The starting design is a 91-residue minibinder set against an excisionase family DNA binding domain-containing protein from Erysipelotrichales.

Target sequence: MAKKILLRASDVAEMLDVSISKAYKIIHEANEKLEKMNKLTIRGRIPYEYLNDILYFSESKVNKEDE

Starting binder: SSIPERLKRIVEELKEKFKDADRIRIIALPERGRVTHAFVKIRYPEEPEEGKFSEKERKLIIEIVRKHLGEPKISLEYEYPGGSVEVDEDQ

Modelled complex:
């Protein structure tokens, strides 16, 4: 099974449930952080492992999850 | 207080102010213990009335985020069936 190692904006948008515009912003800013660490980046791509390691999120739903 | 705890408080406060939303999410990009960019998404179950995405509501969201995170860049997304509205608050 091959997992995507490098995510594109559509992958990020689906993964995080954000608009494609927000996905591009996330990728751009995450890659800026990688470049500060002297890591190679590809425009419009972000390593899955890195993104998963750095993001924090929280959410509230109307219905409590009692399923 | 940790970043996860601060995000949880933001979501709780937003839920109290935006009771007609069915989901509120915040995503934070940290750098050195600070949040540099916060992405807030508020989802409504139906298309809300005109004015729901007013400057007054945006300022309220920004105020709540800044209360807990200082002064990150803030991007807002409002979503409902059939549409969405995006707003960036540049600093």
């Amino acid at each position: 099974m091959a997992k995507k190692i490098l995510l594109r904006a559509s992958d990020v948008a689906e993964m995080l449930d954000v608009s494609i515009s927000k996905a591009y912003k996330i990728i751009h800013e995450a890659n800026e952080k990688l470049e500060k660490m002297n890591k190679l980046t590809i425009r419009g791509r972000i390593p899955y492992e890195y993104l998963n390691d750095i993001l924090y999120f929280s959410e509230s739903k109307v219905n409590k999850e009692d399923e | 207080s940790s970043i996860p705890e601060r995000l949880k408080r933001i979501v709780e406060e937003l839920k109290e102010k935006f009771k007609d939303a069915d989901r509120i999410r915040i995503i934070a990009l940290p750098e050195r213990g600070r949040v540099t960019h916060a992405f807030v998404k508020i989802r409504y179950p139906e298309e809300p009335e005109e004015g729901k995405f007013s400057e007054k509501e945006r300022k309220l969201i920004i105020e709540i985020v800044r209360k807990h995170l200082g002064e990150p860049k803030i991007s807002l997304e409002y979503e409902y069936p059939g549409g969405s509205v995006e707003v960036d608050e540049d600093q």

The binder's first strand pairs, backbone to backbone, with the target segment from Tyr56 to Val62, and its first helix rests on the same stretch. The rest of its sheet faces a largely charged surface that includes target Asp17, Lys22, Lys25, Glu29 and Lys33.

Nothing here is measured in a lab: the structures are predicted, and each effect is judged from the computed interface. Every swap is made in the binder, and each variant is compared with the baseline, the best design so far.

## Variant 1

Binder Asp22 shares a backbone hydrogen bond with target Val62, and Glu31 forms salt bridges with target Lys33 and Lys36. What do D22E and E31K do?

The variant ranks far lower and is dropped. No reliable pose emerges, but a lysine facing two target lysines plausibly turns attraction into repulsion.

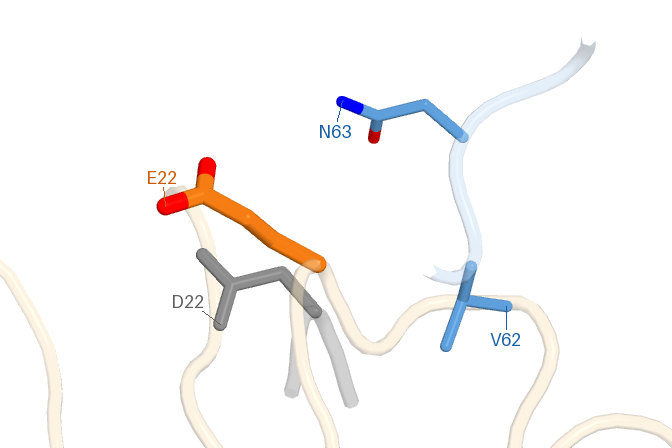
D22E beside target Val62 and Asn63, with the old side chain gray, the new one orange and target residues blue. In every panel, a dashed line is a polar contact in that particular model; only those that persist from model to model count as bonds in the text.

## Variant 2

Binder Val11 rests against target Ser58, Glu59 and Ser60, while Glu86 hydrogen-bonds to target Ser19 and pairs with target Lys22. How do V11I and E86R fare?

Predicted binding is weaker, so the baseline stands. The binder's placement is uncertain; arginine may repel target Lys22, though the larger isoleucine could also contribute.

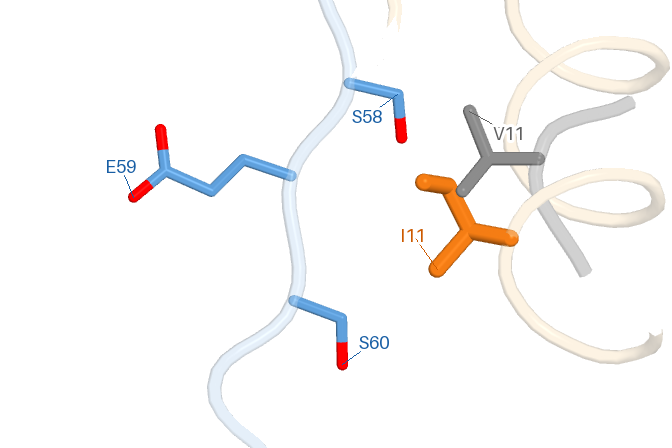
V11I with target Ser58, Glu59 and Ser60.

## Variant 3

What if V11A shortens that same valine, while A28S changes an alanine whose backbone bonds to target Tyr56?

This is a poorer predicted binder and is set aside. There is no dependable structure to consult, but alanine may leave a gap between the binder helix and the target strand.

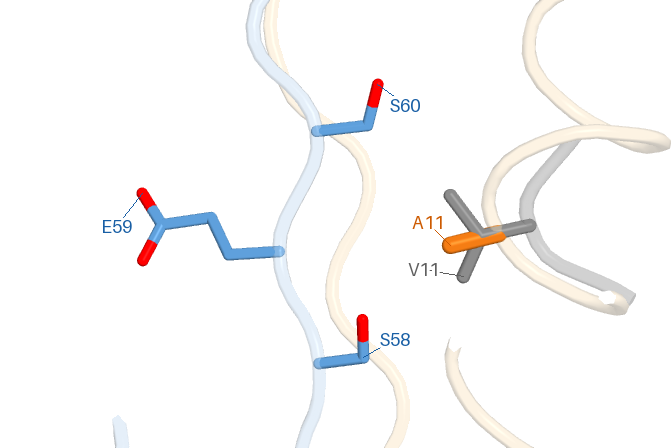
V11A near target Ser58, Glu59 and Ser60.

## Variant 4

Binder Ile26 meets target Ser58 through both packing and a backbone bond. Glu77 touches target Ser19 and hydrogen-bonds to its backbone. What follows from I26V and E77L?

The pair is predicted to be damaging and is not kept. Valine offers less packing surface and leucine's side chain cannot hydrogen-bond, though the uncertain pose confirms neither explanation.

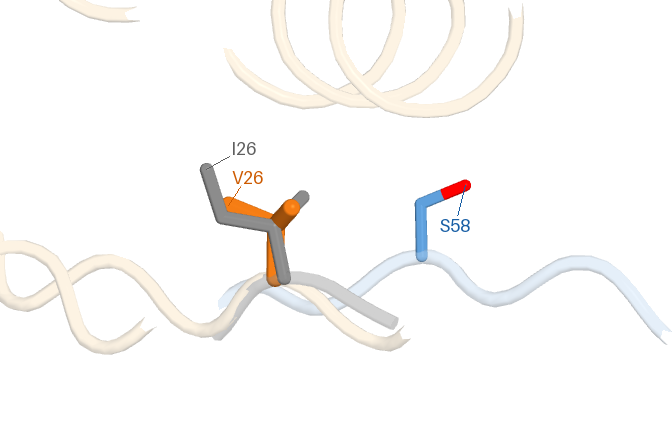
I26V beside target Ser58.

## Variant 5

Binder Leu7 lies against target Tyr56 and Phe57, Lys15 grazes target Ser60 and Lys61, and Lys41 holds target Asp17 by a salt bridge and a hydrogen bond. Where do L7V, K15L and K41R leave the design?

It ranks far lower, and all three are discarded. The complex is not modelled with confidence. One possibility is that valine is too short to reach the target's aromatic rings.

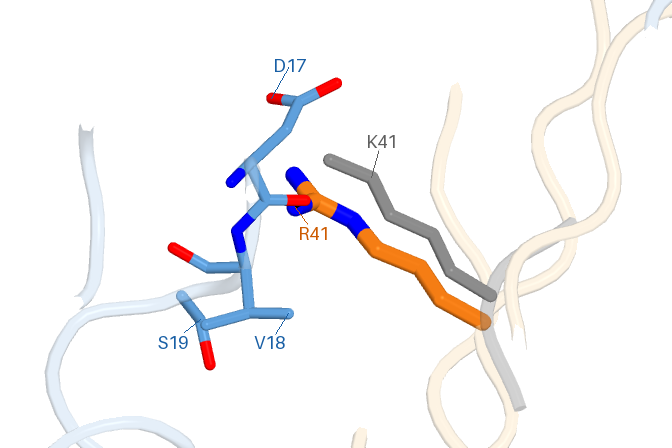
K41R with target Asp17, Val18 and Ser19.

## Variant 6

Binder Lys8 only brushes target Ser58, whereas Glu31 pairs with target Lys33 and Lys36. What comes of K8Y with E31R?

Predicted binding is much weaker, leaving the baseline in place. No trustworthy pose is available, but a second setback with a positive residue at 31 suggests charge repulsion.

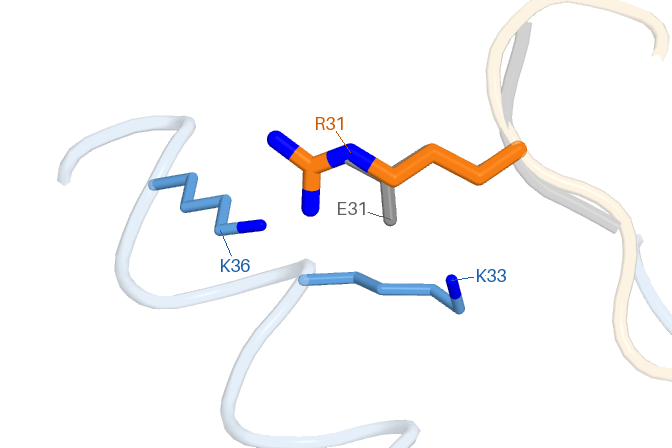
E31R, laid onto the earlier design's pose, with target Lys33 and Lys36.

## Variant 7

Binder Arg23, Arg25 and Glu86 form salt bridges with target Asp17, Glu59 and Lys22, respectively. Arg25 also bonds to the backbone of target Leu16. How do R23K, R25E and E86I compare?

They give a far poorer predicted binder and are dropped. The geometry is unresolved, but R25E probably sets like charges together, and isoleucine cannot form a salt bridge.

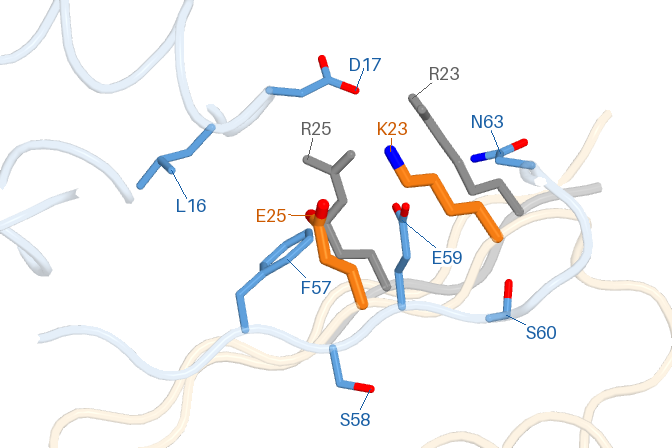
R25E and R23K among target residues including Leu16, Asp17 and Glu59.

## Variant 8

Binder Ile26 sits against target Ser58, and Glu77 against target Ser19. What happens with I26Y and E77K?

The variant ranks lower, so neither swap stays. Without a firm pose the reasons are guesses: tyrosine may crowd the paired strands, and lysine adds positive charge near a lysine-rich surface.

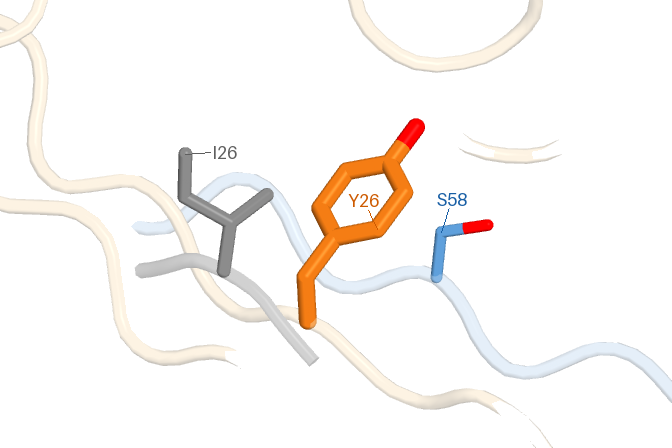
I26Y next to target Ser58.

## Variant 9

L7G removes the side chain lying on target Tyr56 and Phe57, and K15E reverses a charge at the fringe of target Ser60 and Lys61. What is the effect?

Predicted binding weakens and the baseline holds. Contacts cannot be assigned reliably, though glycine would be expected to give up packing and loosen the helix.

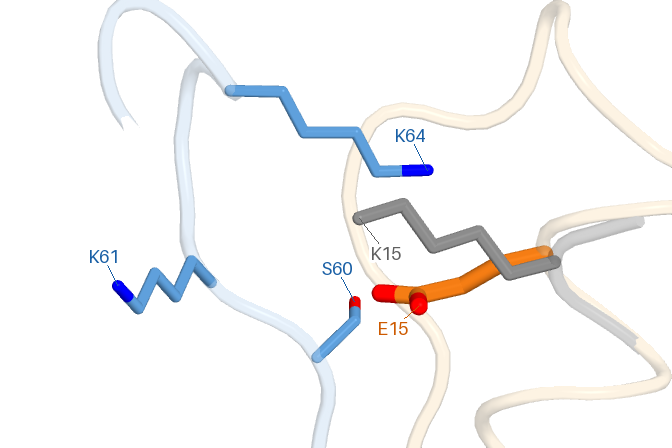
K15E with target Ser60, Lys61 and Lys64.

## Variant 10

Binder Ile24 pairs with the backbone of target Ser60, and Phe39 covers target Lys22, Lys25 and Ile26. What do I24H and F39Q bring?

Together they are predicted to be very damaging and are left behind. No clear pose results. Glutamine may be a poor substitute for a ring lying across isoleucine and the nonpolar stems of lysines.

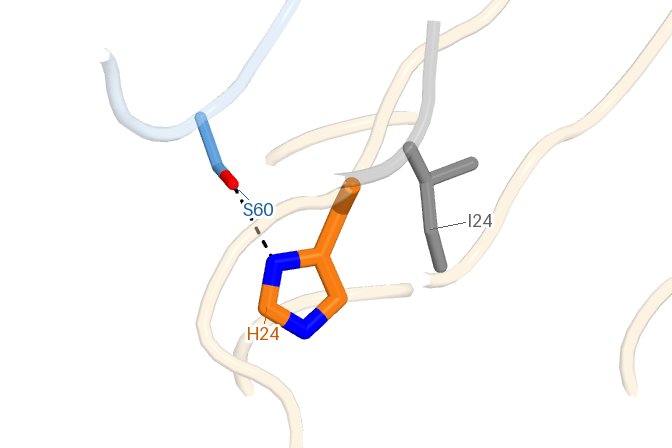
I24H beside target Ser60.

## Variant 11

Binder Thr36 hydrogen-bonds to target Lys33, and Lys41 pairs with target Asp17. How does the design respond to T36W and K41R?

It ranks lower, so the starting design remains the baseline. Tryptophan may be too bulky for threonine's place, but the pose is doubtful and the two effects cannot be separated.

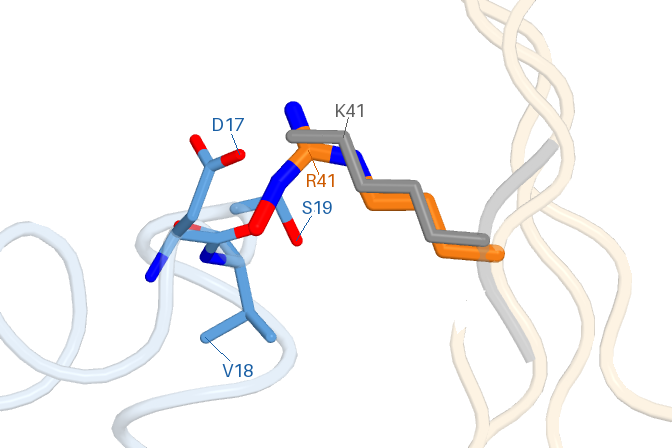
K41R near target Asp17, Val18 and Ser19.

## Variant 12

In the binder's first strand, Arg23 pairs with target Asp17 and Ile24 with the backbone of target Ser60. Pro30 touches target Ile54 and Tyr56, its backbone bonding to target Lys33. What results from R23K, I24T and P30V?

Predicted binding is stronger, and all three enter the baseline. Lys23 reaches both Asp17 and Glu59 on the target, and Thr24 keeps the backbone bond. Val30 still touches target Tyr56 and now pairs with the backbone of target Ile54. Unlike proline, valine has a backbone NH to donate, so extended strand pairing is a plausible cause, although no swap is isolated.

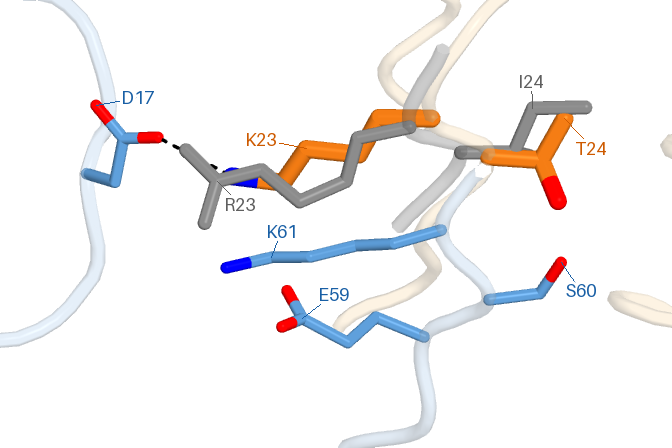
R23K and I24T with target Asp17, Glu59, Ser60 and Lys61.

## Variant 13

Binder Phe39 spans target Lys22, Lys25 and Ile26, and Glu86 engages target Ser19 and Lys22. What if both shrink, through F39S and E86D?

The variant ranks far below the new baseline and is discarded. Asp86 keeps both interactions, whereas Ser39 merely skims target Val18 and Lys22. Lost aromatic packing is therefore the likelier cause, although binder Thr36 and Asp88 also lose polar contacts.

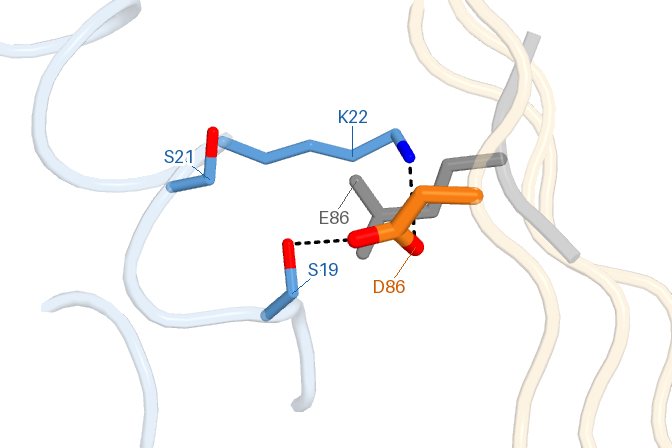
E86D with target Ser19, Ser21 and Lys22.

## Variant 14

Binder Lys15 scarcely reaches target Ser60 and Lys61, while Glu86 bonds to target Ser19 and Lys22. How do K15H and E86L fare?

The result is a poorer predicted binder, and the baseline is unchanged. His15 gains packing against target Val62, but Leu86 only grazes target Lys22, and binder His37 and Phe39 lose contact with target Lys25. These losses probably outweigh the gain.

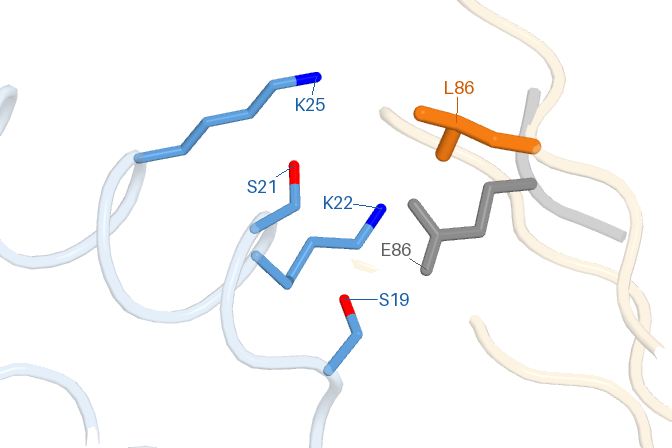
E86L with target Ser19, Ser21, Lys22 and Lys25.

## Variant 15

Binder Asp22 and Val30 make backbone bonds to target Val62 and Ile54, respectively, and Val30 also leans on target Tyr56. What do D22E and V30E change?

The pair is predicted to be tolerated, ranking about level, and is not adopted. Glu30 preserves both of valine's contacts, suggesting that the backbone matters most there. Glu22 loses its bond at little apparent cost, which points toward E31K as the main problem in variant 1.

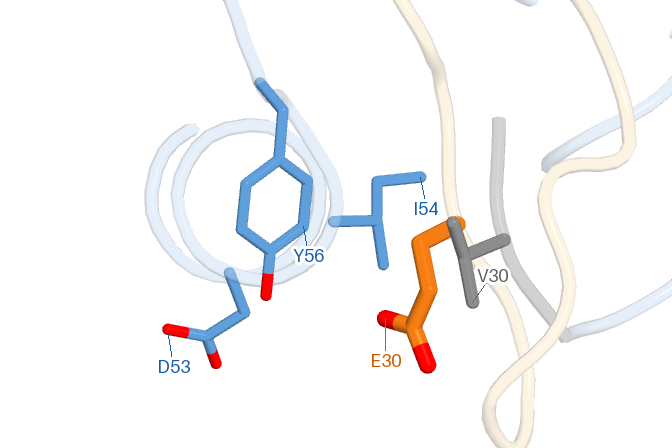
V30E beside target Asp53, Ile54 and Tyr56.

## Variant 16

Binder Lys23 bridges target Asp17 and Glu59, and Glu77 now only brushes target Val18 and Ser19. Where do K23R and E77Y lead?

Predicted binding is weaker, so neither is retained. Tyr77 settles against target Val18, while Arg23 touches target Glu59 and Lys61 but makes neither salt bridge. That loss, along with hydrogen bonds lost by binder Arg25 and Thr36, may explain the decline.

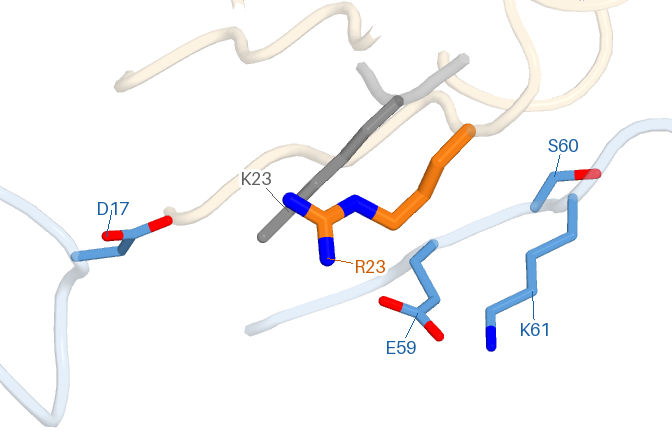
K23R with target Asp17, Glu59, Ser60 and Lys61.

## Variant 17

Binder His37 touches target Lys25 and Glu29, hydrogen-bonding to the latter, and Lys41 forms a salt bridge and a hydrogen bond with target Asp17. What is the outcome of H37M and K41E?

The pair is predicted to be advantageous and joins the baseline. Met37 lies against target Glu29, and Glu41 has no steady target partner. Elsewhere, binder Lys73 gains a salt bridge to target Glu29, Leu29 reaches target Ile54, and Glu79 no longer sits near the like charge of target Asp17. The swapped residues' own contacts do not explain the gain, which may come from these surrounding shifts.

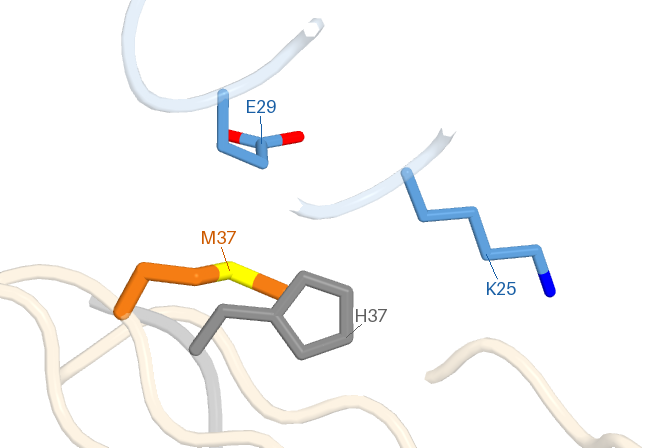
H37M with target Lys25 and Glu29.

## Variant 18

Binder Arg25 bonds to the backbones of target Leu16 and Asp17 and pairs with target Glu59. Phe39 still covers target Lys22, Lys25 and Ile26. How do R25L and F39Y compare?

This variant ranks lower and is set aside. Leu25 packs against target Phe57 and Glu59 but cannot make arginine's polar bonds, and Tyr39 keeps only target Lys22. Either the missing bonds or a poor fit for tyrosine's hydroxyl could be responsible.

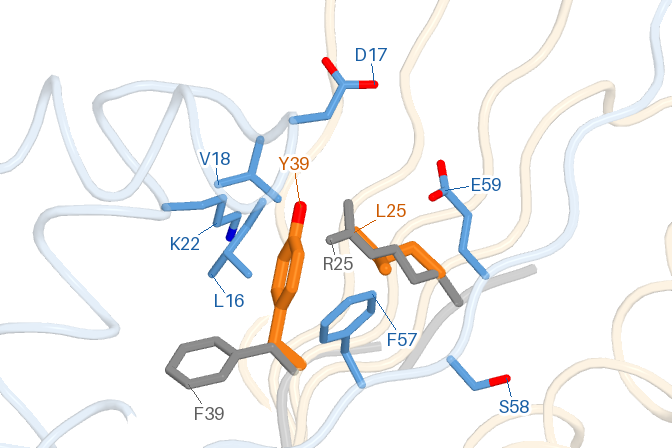
R25L and F39Y among target residues including Leu16, Asp17, Lys22, Phe57 and Glu59.

## Variant 19

Binder Lys15 now bonds to the backbone of target Lys61 and touches target Val62, while Ala28 pairs with the backbone of target Tyr56. What happens with K15L and A28G?

The result is a better predicted binder, and both swaps are kept. Leu15 lies across target Ser60, Lys61 and Val62, and Gly28 preserves the backbone bond. Broader packing by leucine is a plausible reason, though glycine may contribute. K15L also appears in variant 5, whose fall may therefore reflect its companion swaps or the different baseline.

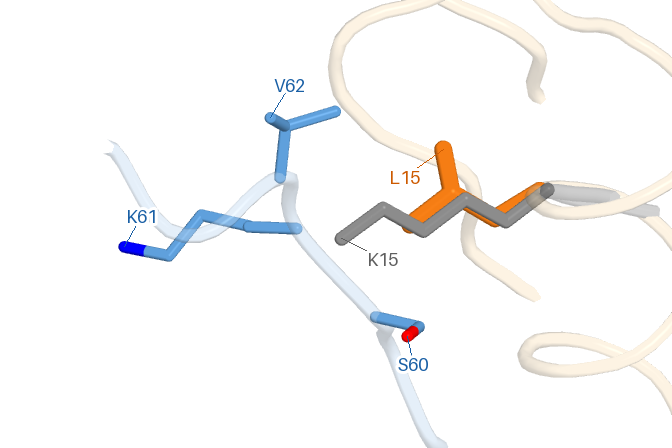
K15L with target Ser60, Lys61 and Val62.

## What the predictions favor

Variant 19 is the best design overall and ranks far higher than the start. It carries K15L, R23K, I24T, A28G, P30V, H37M and K41E.

Final binder: SSIPERLKRIVEELLEKFKDADKTRIIGLVERGRVTMAFVEIRYPEEPEEGKFSEKERKLIIEIVRKHLGEPKISLEYEYPGGSVEVDEDQ

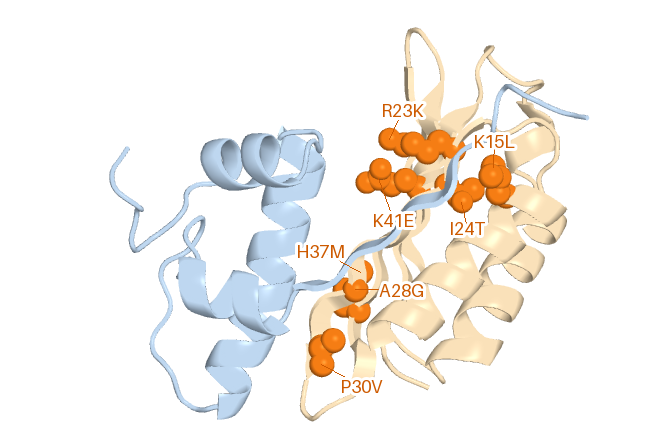
The final complex, with the target pale blue, the binder pale orange and side chains that differ from the start as orange spheres.

The predictions favor a binder strand whose backbone, at positions 22, 24, 26, 28 and 30, pairs with the target from Val62 back to Ile54, apparently helped by a free backbone NH at 30. Beside it, the binder's nonpolar Ile3, Pro4, Leu7, Val11 and Leu15 cover target Tyr56 through Val62. Against the target's helical surface, phenylalanine is the preferred residue tried at binder position 39, and methionine fits at 37.

The favored charges mostly complement the target. Binder Lys23 pairs with target Glu59, and Arg25 bonds to the target backbone at Leu16 and Asp17. Binder Glu31 faces target Lys33 and Lys36, while Glu77, Glu86 and Asp88 meet the patch formed by target Lys22 and Lys25. The salt bridge from binder position 41 appears dispensable.

The predictions argue against positive charge at binder positions 31, 77 or 86, nonpolar residues at 86, smaller side chains at 7 or 11, and replacing Arg25, Ile26 or Phe39. Because every variant combines swaps, each preference for a single position remains an inference.